# Designing an antibody Fv against a Bacillota (2Fe-2S) ferredoxin domain-containing protein

Target sequence: MTDLKICVGSACHLKGSYDVINIFKNCVQSRNAADEIEIKAAFCIGHCTEAVSVCFMDEIYSVNADTAENFFDDVVMSSLRS

Starting design, with heavy chain (HC) and light chain (LC) each numbered sequentially: VH: QVQLQESGPGLVAPSQSLSITCTVSGFSLTTYGVNWVRQPPGKGLEWLGMIWSDGSTTYNSALKSRLSISKDNSKSQVFLKMNSLHTDDTARYYCARIDQEGFSYWGQGTTVTVSS VL: DIVLTQSPASLSASVGETVTITCRASGNILNLLAWYQQKQGKSPQLLVYYGSDLADGVPSRFSGSGSGTQYSLKINSLQPDDFGSYYCQHGFGGPETFGGGTKLEIK

Predicted starting complex, target first:
Amino acid sequence: MTDLKICVGSACHLKGSYDVINIFKNCVQSRNAADEIEIKAAFCIGHCTEAVSVCFMDEIYSVNADTAENFFDDVVMSSLRS
Amino acid sequence: QVQLQESGPGLVAPSQSLSITCTVSGFSLTTYGVNWVRQPPGKGLEWLGMIWSDGSTTYNSALKSRLSISKDNSKSQVFLKMNSLHTDDTARYYCARIDQEGFSYWGQGTTVTVSS
Amino acid sequence: DIVLTQSPASLSASVGETVTITCRASGNILNLLAWYQQKQGKSPQLLVYYGSDLADGVPSRFSGSGSGTQYSLKINSLQPDDFGSYYCQHGFGGPETFGGGTKLEIK
Repeated sequence: MTDLKICVGSACHLKGSYDVINIFKNCVQSRNAADEIEIKAAFCIGHCTEAVSVCFMDEIYSVNADTAENFFDDVVMSSLRS
Repeated sequence: QVQLQESGPGLVAPSQSLSITCTVSGFSLTTYGVNWVRQPPGKGLEWLGMIWSDGSTTYNSALKSRLSISKDNSKSQVFLKMNSLHTDDTARYYCARIDQEGFSYWGQGTTVTVSS
Repeated sequence: DIVLTQSPASLSASVGETVTITCRASGNILNLLAWYQQKQGKSPQLLVYYGSDLADGVPSRFSGSGSGTQYSLKINSLQPDDFGSYYCQHGFGGPETFGGGTKLEIK
């Protein structure tokens, strides 16, 4: 079980963090990854990225709603199932 | 090792301004923000505000008109200024760094007493 | 803004008892809730994060539970070193917010 953390602090919520969380939840369900991925909200550490800050395997990424599904497939699923 | 330490005036008269310095080590202010939290004697914790790595700030809405947070990245220092002090502003003032899990690192706090 | 209502405000218990402190949020915070212990004269220390995960070095007699809007901190087999104040906290969608605190005193 690997954590997928999405920052939901005050600055990051304006960048669509709730939309990113919902897209990731849909991706977990549609890829049958519920046994592999746990989606978690995270406090914002005060390091702003251009979009929503997402932490996966100790790396921080900038993700928005338009890129969230591709990020999930290309980074998260690729890392877990390669 | 991550450390934060507050330095403040101790005693301040009402209607004057409060200035507190938070000196940090073990991390960069260009990577992490710093938060301010206060605690009146015998009472709970109250978040005051935060300065982000890029210098932007957010404040507790109830106190926003009296607060200013700034920093000097090269000196590893964060500054809290609060204007128009009341006796109700008597408290222990902390700076803290929030991680993704929560406030993992706190300074020891500095007590400020607002009294004539 | 999502506010936290913590109860009880104070609690007296004997060593060896089990106590439970509750924290209720005015909206769903998706388990982004932390618990802190503050001993007299000291800075707060993180106990529990994500509603149920123990911070490093925290004894297993502490446990967090809950989801959505209702969360609890349970202390089994209360020890003398456990008395002090306890706070819940979230930062979901707005400013960082603490509960009102619970003062735990030994009978």

All structures and effects described here are computed predictions, not measurements.

## The third LC loop

Problem: LC G93, in CDR-L3, only grazes target Y18. Does LC G93->E confer improved recognition of the target?

Solution: Yes, predicted recognition improves, and this mutant becomes the working design. The glutamate lightly touches the target's helical H13 and Y18, and the pose shifts, bringing HC W52 against target G9, S10 and F43. The benefit may come as much from that repositioning as from the glutamate's own contacts.

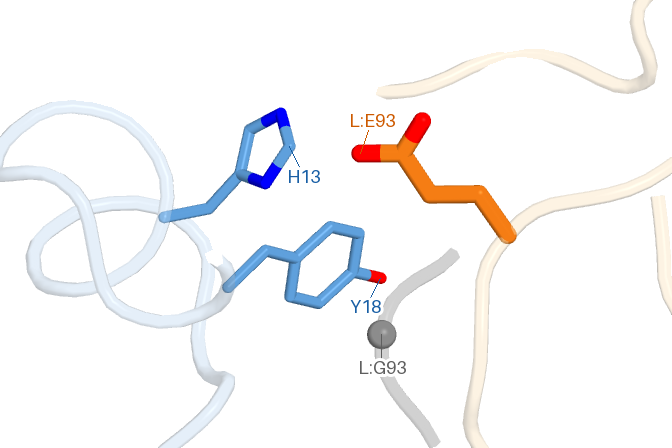
LC G93->E near target H13 and Y18, with the old binder laid onto the new pose; the old side chain is gray, the new one orange and target residues blue. Here and below, any dashes link polar atoms that lie close in one sampled model; the discussion ignores those that don't recur across predictions.

Problem: LC G91, in the same loop, brushes target F43. What verdict would you give LC G91->H?

Solution: Strongly unfavourable; predicted binding falls far below the working design's. The mutant has no reliable modelled placement. A histidine ring may simply not fit beside target F43.

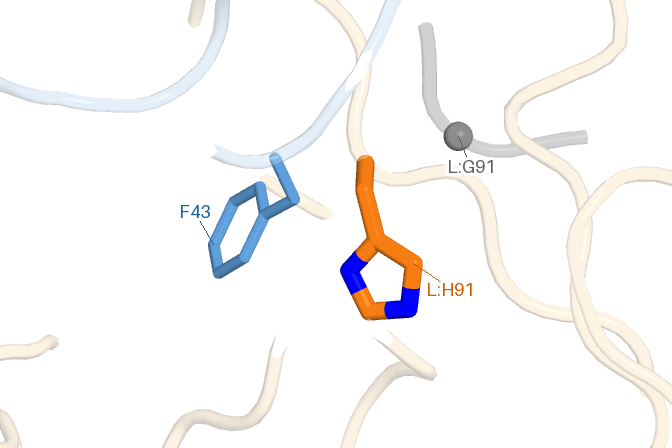
LC G91->H beside target F43.

## The HC loops and their LC neighbours

Problem: HC Q100, in CDR-H3, skims target F43. LC L30, in CDR-L1, rests against target I21, I39, K40 and A41, sharing a backbone hydrogen bond with A41. Is HC Q100->F with LC L30->M predicted to improve on the working design?

Solution: Yes, an improvement, and both mutations are carried forward. In a shifted pose, the phenylalanine lies against target A42, I45, C55 and I60 and forms a backbone hydrogen bond with F43. The methionine makes only faint contacts, and HC W52 trades its recent contacts for target G46. Covering a hydrophobic patch with a ring is a plausible cause, though the pairing prevents crediting either mutation alone.

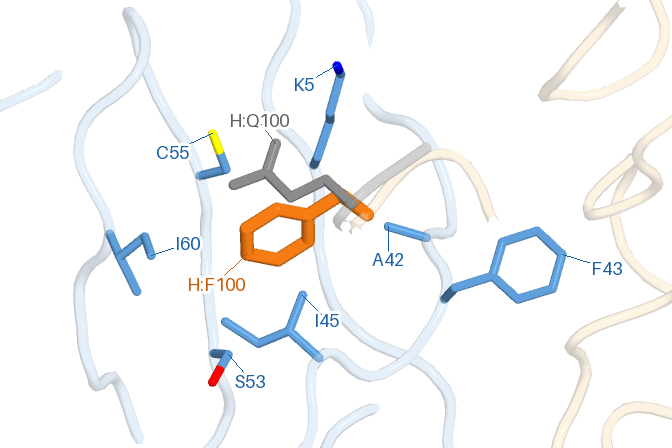
HC Q100->F among target A42, F43, I45, C55 and I60, with the old binder laid onto the new pose.

Problem: HC D54, in CDR-H2, contacts target T49. Does HC D54->E improve recognition?

Solution: No; predicted recognition is about the same, so the aspartate stays. The glutamate meets target H47 instead, and LC E93 picks up target L14. Lengthening the acid seems to exchange one modest contact for another.

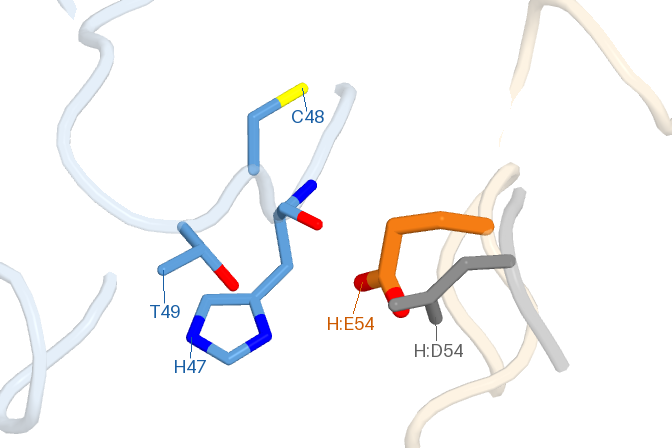
HC D54->E near target H47, C48 and T49.

Problem: HC Y32, in CDR-H1, leans on target I45. LC E93 now hydrogen-bonds to target Y18 and, backbone to backbone, to V8. What is your verdict on HC Y32->D with LC E93->D?

Solution: Strongly unfavourable; predicted binding drops sharply, and no dependable pose emerges. One aspartate puts charge beside a hydrophobic isoleucine, while the other may be too short to reach target Y18. Either could be responsible.

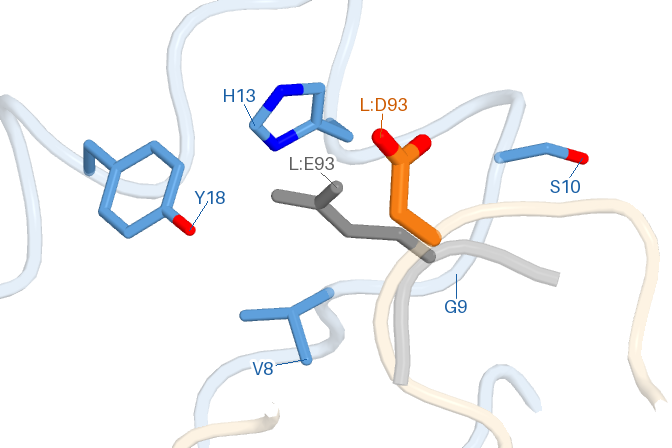
LC E93->D near target V8, H13 and Y18.

Problem: HC Y32 sits against target I45, and HC S53, in CDR-H2, hydrogen-bonds to the backbone of target G46. Is HC Y32->I with HC S53->G predicted to be an improvement?

Solution: No, a step backward. The isoleucine hardly reaches target I45, and the glycine bonds to G46 through its backbone alone. Losing the ring, the serine hydroxyl or both may loosen the hold on this target loop.

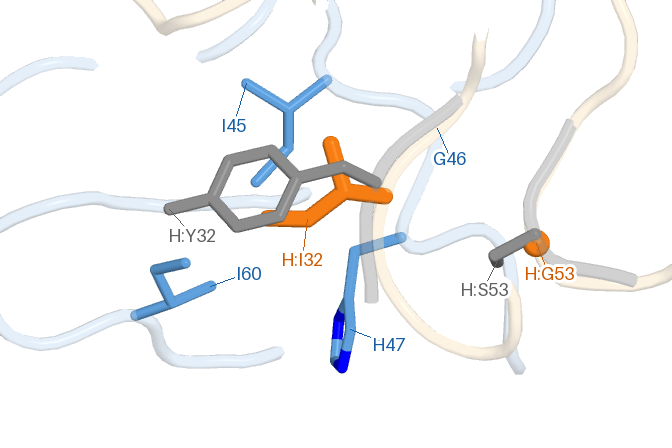
HC S53->G and HC Y32->I near target I45, G46 and H47.

Problem: HC Y32 still has target I45 as its partner. Does HC Y32->W confer improved recognition?

Solution: Yes, predicted recognition improves, and the tryptophan joins the working design. It keeps the I45 contact, while HC M50, W52 and S53 gain contacts with target G46, C48 and H47, respectively. HC I98 loses target I45, and LC E96 loses target F43. The larger ring may seat the HC more snugly along this loop.

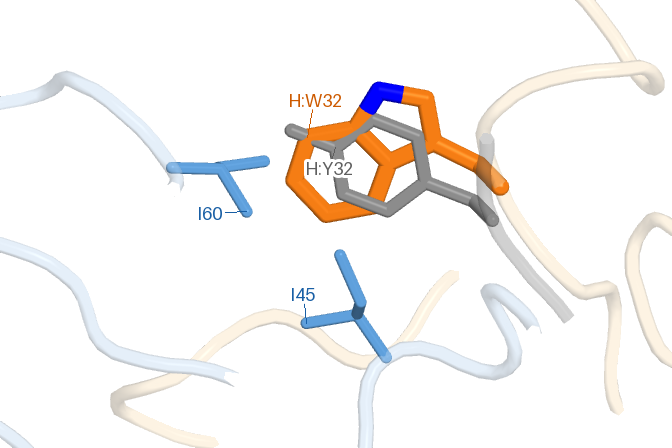
HC Y32->W beside target I45 and I60.

## Target A41 to C48

Problem: LC L32, in CDR-L1, covers target A41, A42 and F43, where a strand runs into the loop. What verdict would you give LC L32->A?

Solution: Strongly unfavourable; predicted binding goes down steeply. Alanine only grazes target V8, A41 and F43, and LC E93 loses its close fit against target Y18. The leucine probably fills a hydrophobic space that a methyl group cannot.

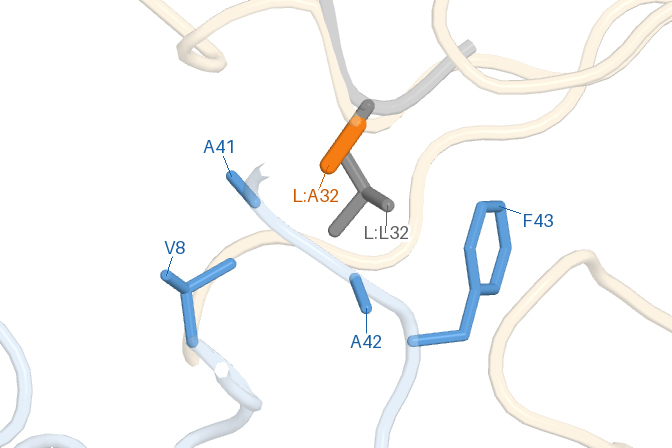
LC L32->A near target V8, A41, A42 and F43.

Problem: HC F100 contacts target A42, I45, S53, V54, C55 and I60, and shares a backbone hydrogen bond with F43. Is HC F100->L predicted to improve on the working design?

Solution: No, a large step backward. Leucine keeps the backbone bond and target A42, I45 and C55, and adds K5, but loses S53, V54 and I60. Hydrogen bonds to target H13 and H47 also disappear elsewhere. Hydrophobicity alone seems insufficient without the ring's breadth.

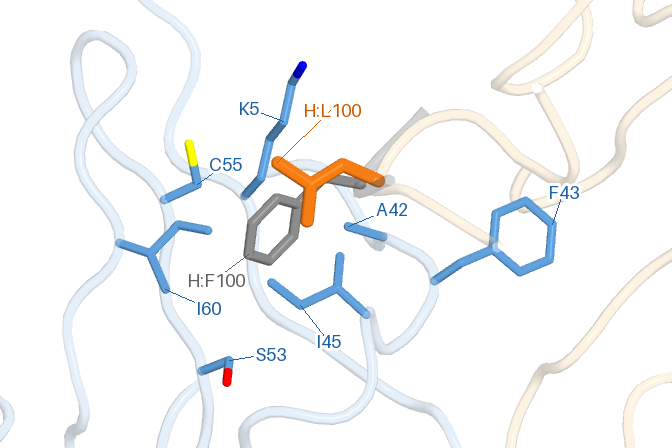
HC F100->L among target K5, A42, I45, S53, C55 and I60.

Problem: With HC W32 in place, HC D54 rests against target C48. Does HC D54->E improve recognition in this setting?

Solution: No; predicted recognition is again essentially unaffected, and the aspartate stays. The glutamate only brushes target C48, and HC T31 and S53 lose hydrogen bonds to target H47 and C48, respectively. These losses do not explain the level outcome, but either acid appears tolerated.

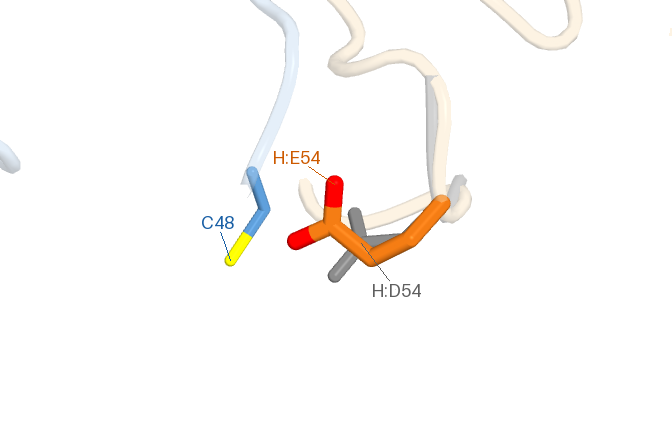
HC D54->E beside target C48.

Problem: LC L32 covers target A41 to F43, while LC E93 hydrogen-bonds to target H13, Y18 and the V8 backbone. How would you judge LC L32->A with LC E93->G?

Solution: Strongly unfavourable; predicted binding falls far. Alanine retains only target A41, and glycine only the backbone bond to V8. Since LC L32->A is very costly alone, the glutamate's share cannot be separated out.

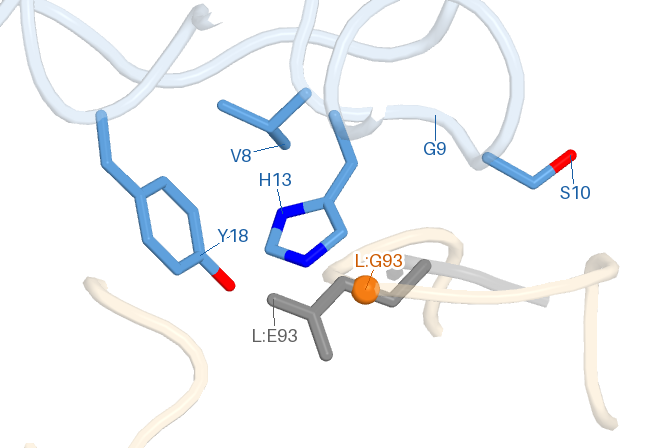
LC E93->G near target V8, H13 and Y18.

Problem: HC D99, in CDR-H3, lightly touches target F43 and I45. Is HC D99->T predicted to be an improvement?

Solution: No, a step backward. Threonine makes the same faint contacts, so those do not explain the result. HC I98 gains target C44 and I45, but CDR-H2 loses contacts with target G46 and C48. The aspartate may help indirectly by shaping the binder's loops.

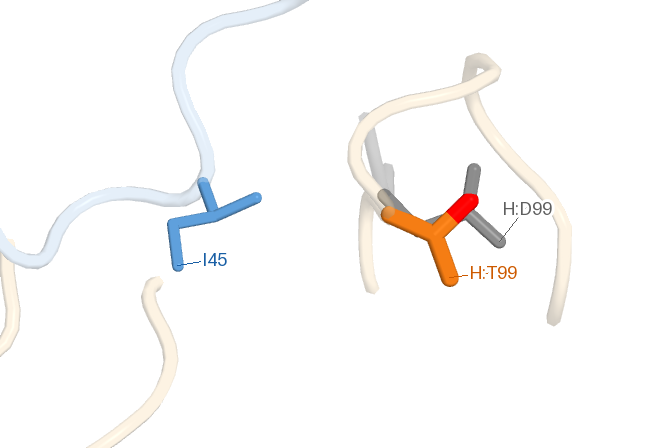
HC D99->T near target I45.

Problem: HC D54 meets target C48, and LC L32 spans target A41 to F43. Does HC D54->E with LC L32->A confer improved recognition?

Solution: No, predicted recognition worsens greatly. The glutamate finds no stable partner, and the alanine keeps only target F43. Because HC D54->E alone changes little, the missing leucine is the likely cause.

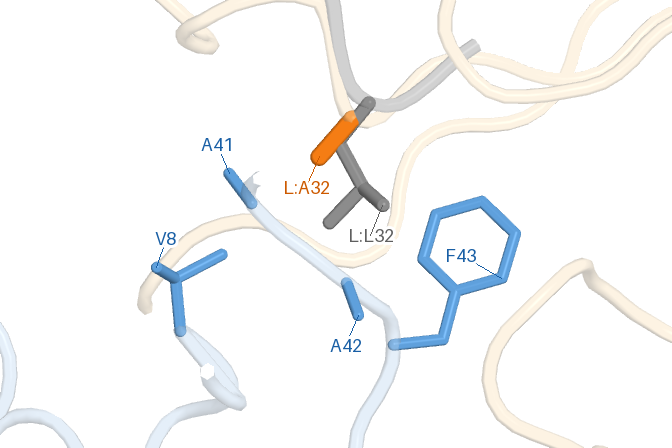
LC L32->A beside target V8, A41, A42 and F43.

## The target's strands and I45

Problem: LC Y50, in CDR-L2, lies against the target's strand residues K40 and A41. What verdict would you give LC Y50->K?

Solution: Strongly unfavourable; predicted binding drops sharply, with no trustworthy placement on the target. The mutation removes a flat ring that can cradle the hydrocarbon stem of target K40, and probably adds repulsion between two positive charges.

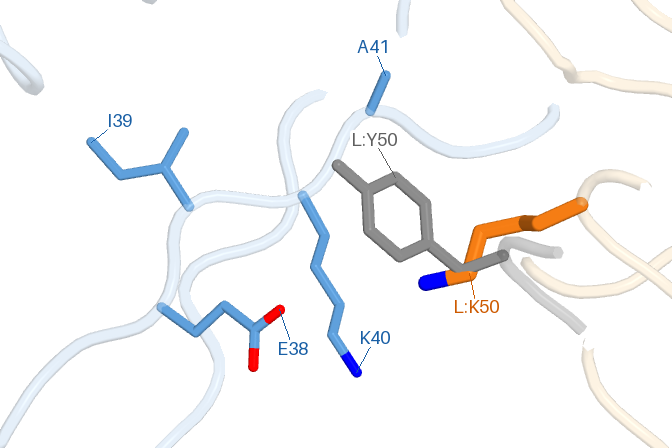
LC Y50->K near target E38, I39, K40 and A41.

Problem: HC W32 presses against target I45. Is HC W32->F predicted to improve on the working design?

Solution: No, a step backward. Phenylalanine still contacts target I45, but HC M50 loses target G46, and HC S53 and D54 lose their links to target C48. As with tyrosine, a smaller ring seems to support the neighbouring loop less well than tryptophan.

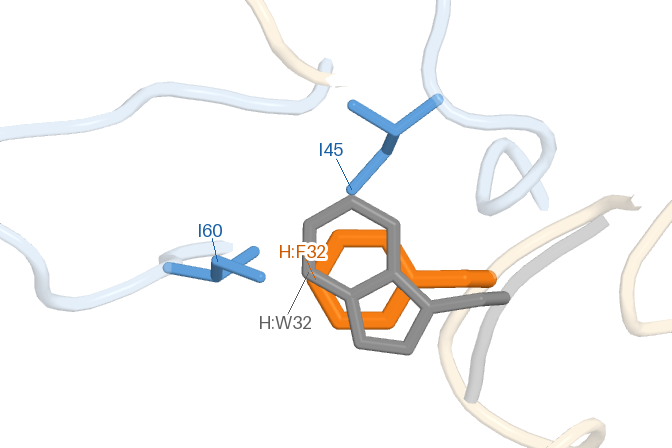
HC W32->F beside target I45 and I60.

Problem: HC F100 covers the patch formed by target A42, I45, S53, V54, C55 and I60. Does HC F100->E confer improved recognition?

Solution: No, predicted recognition worsens greatly, and the model cannot place the mutant with confidence. Burying a carboxylate against this mostly nonpolar surface is probably costly, even with target K5 nearby.

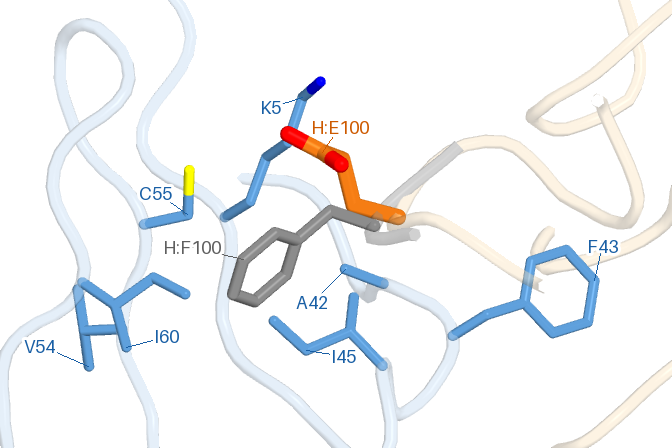
HC F100->E among target K5, A42, I45, V54, C55 and I60.

## What the target wants

The best design carries HC Y32->W, HC Q100->F, LC L30->M and LC G93->E. It is predicted to bind far better than the starting design, with moderate confidence in the modelled interface.

Its sequence is: VH: QVQLQESGPGLVAPSQSLSITCTVSGFSLTTWGVNWVRQPPGKGLEWLGMIWSDGSTTYNSALKSRLSISKDNSKSQVFLKMNSLHTDDTARYYCARIDFEGFSYWGQGTTVTVSS VL: DIVLTQSPASLSASVGETVTITCRASGNIMNLLAWYQQKQGKSPQLLVYYGSDLADGVPSRFSGSGSGTQYSLKINSLQPDDFGSYYCQHGFEGPETFGGGTKLEIK

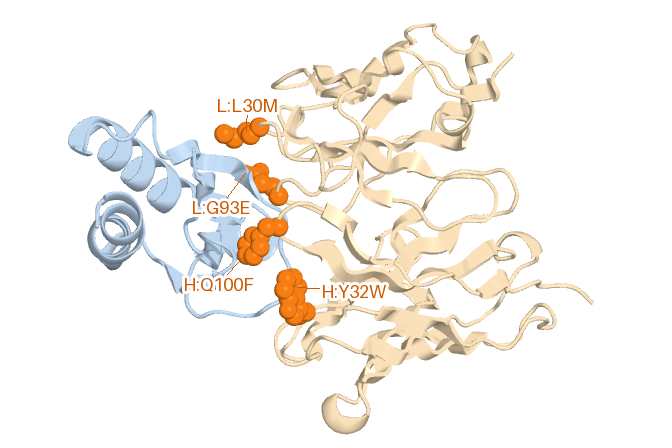
The whole final complex, with the target pale blue, the binder pale orange and side chains that differ from the start as orange spheres.

The predictions favor a binder that encloses the target from K40 to C48 with large hydrophobic side chains. They favor phenylalanine at HC 100 for the patch around target I45, C55 and I60, tryptophan at HC 32 against I45, leucine at LC 32 over A41 to F43, and tyrosine at LC 50 against K40.

Around that core, they favor glutamate at LC 93, reaching target H13 and Y18, along with glycine at LC 91 and aspartate at HC 99. HC 54 accepts either acid. HC W52 and S53 line the target loop, and LC D53 and HC E101 form salt bridges with target K40 and K5, respectively, though none of these is tested alone.

The predictions argue against shrinking the hydrophobic anchors, crowding target F43 from LC 91, putting charge on the nonpolar patch, or setting a lysine opposite target K40.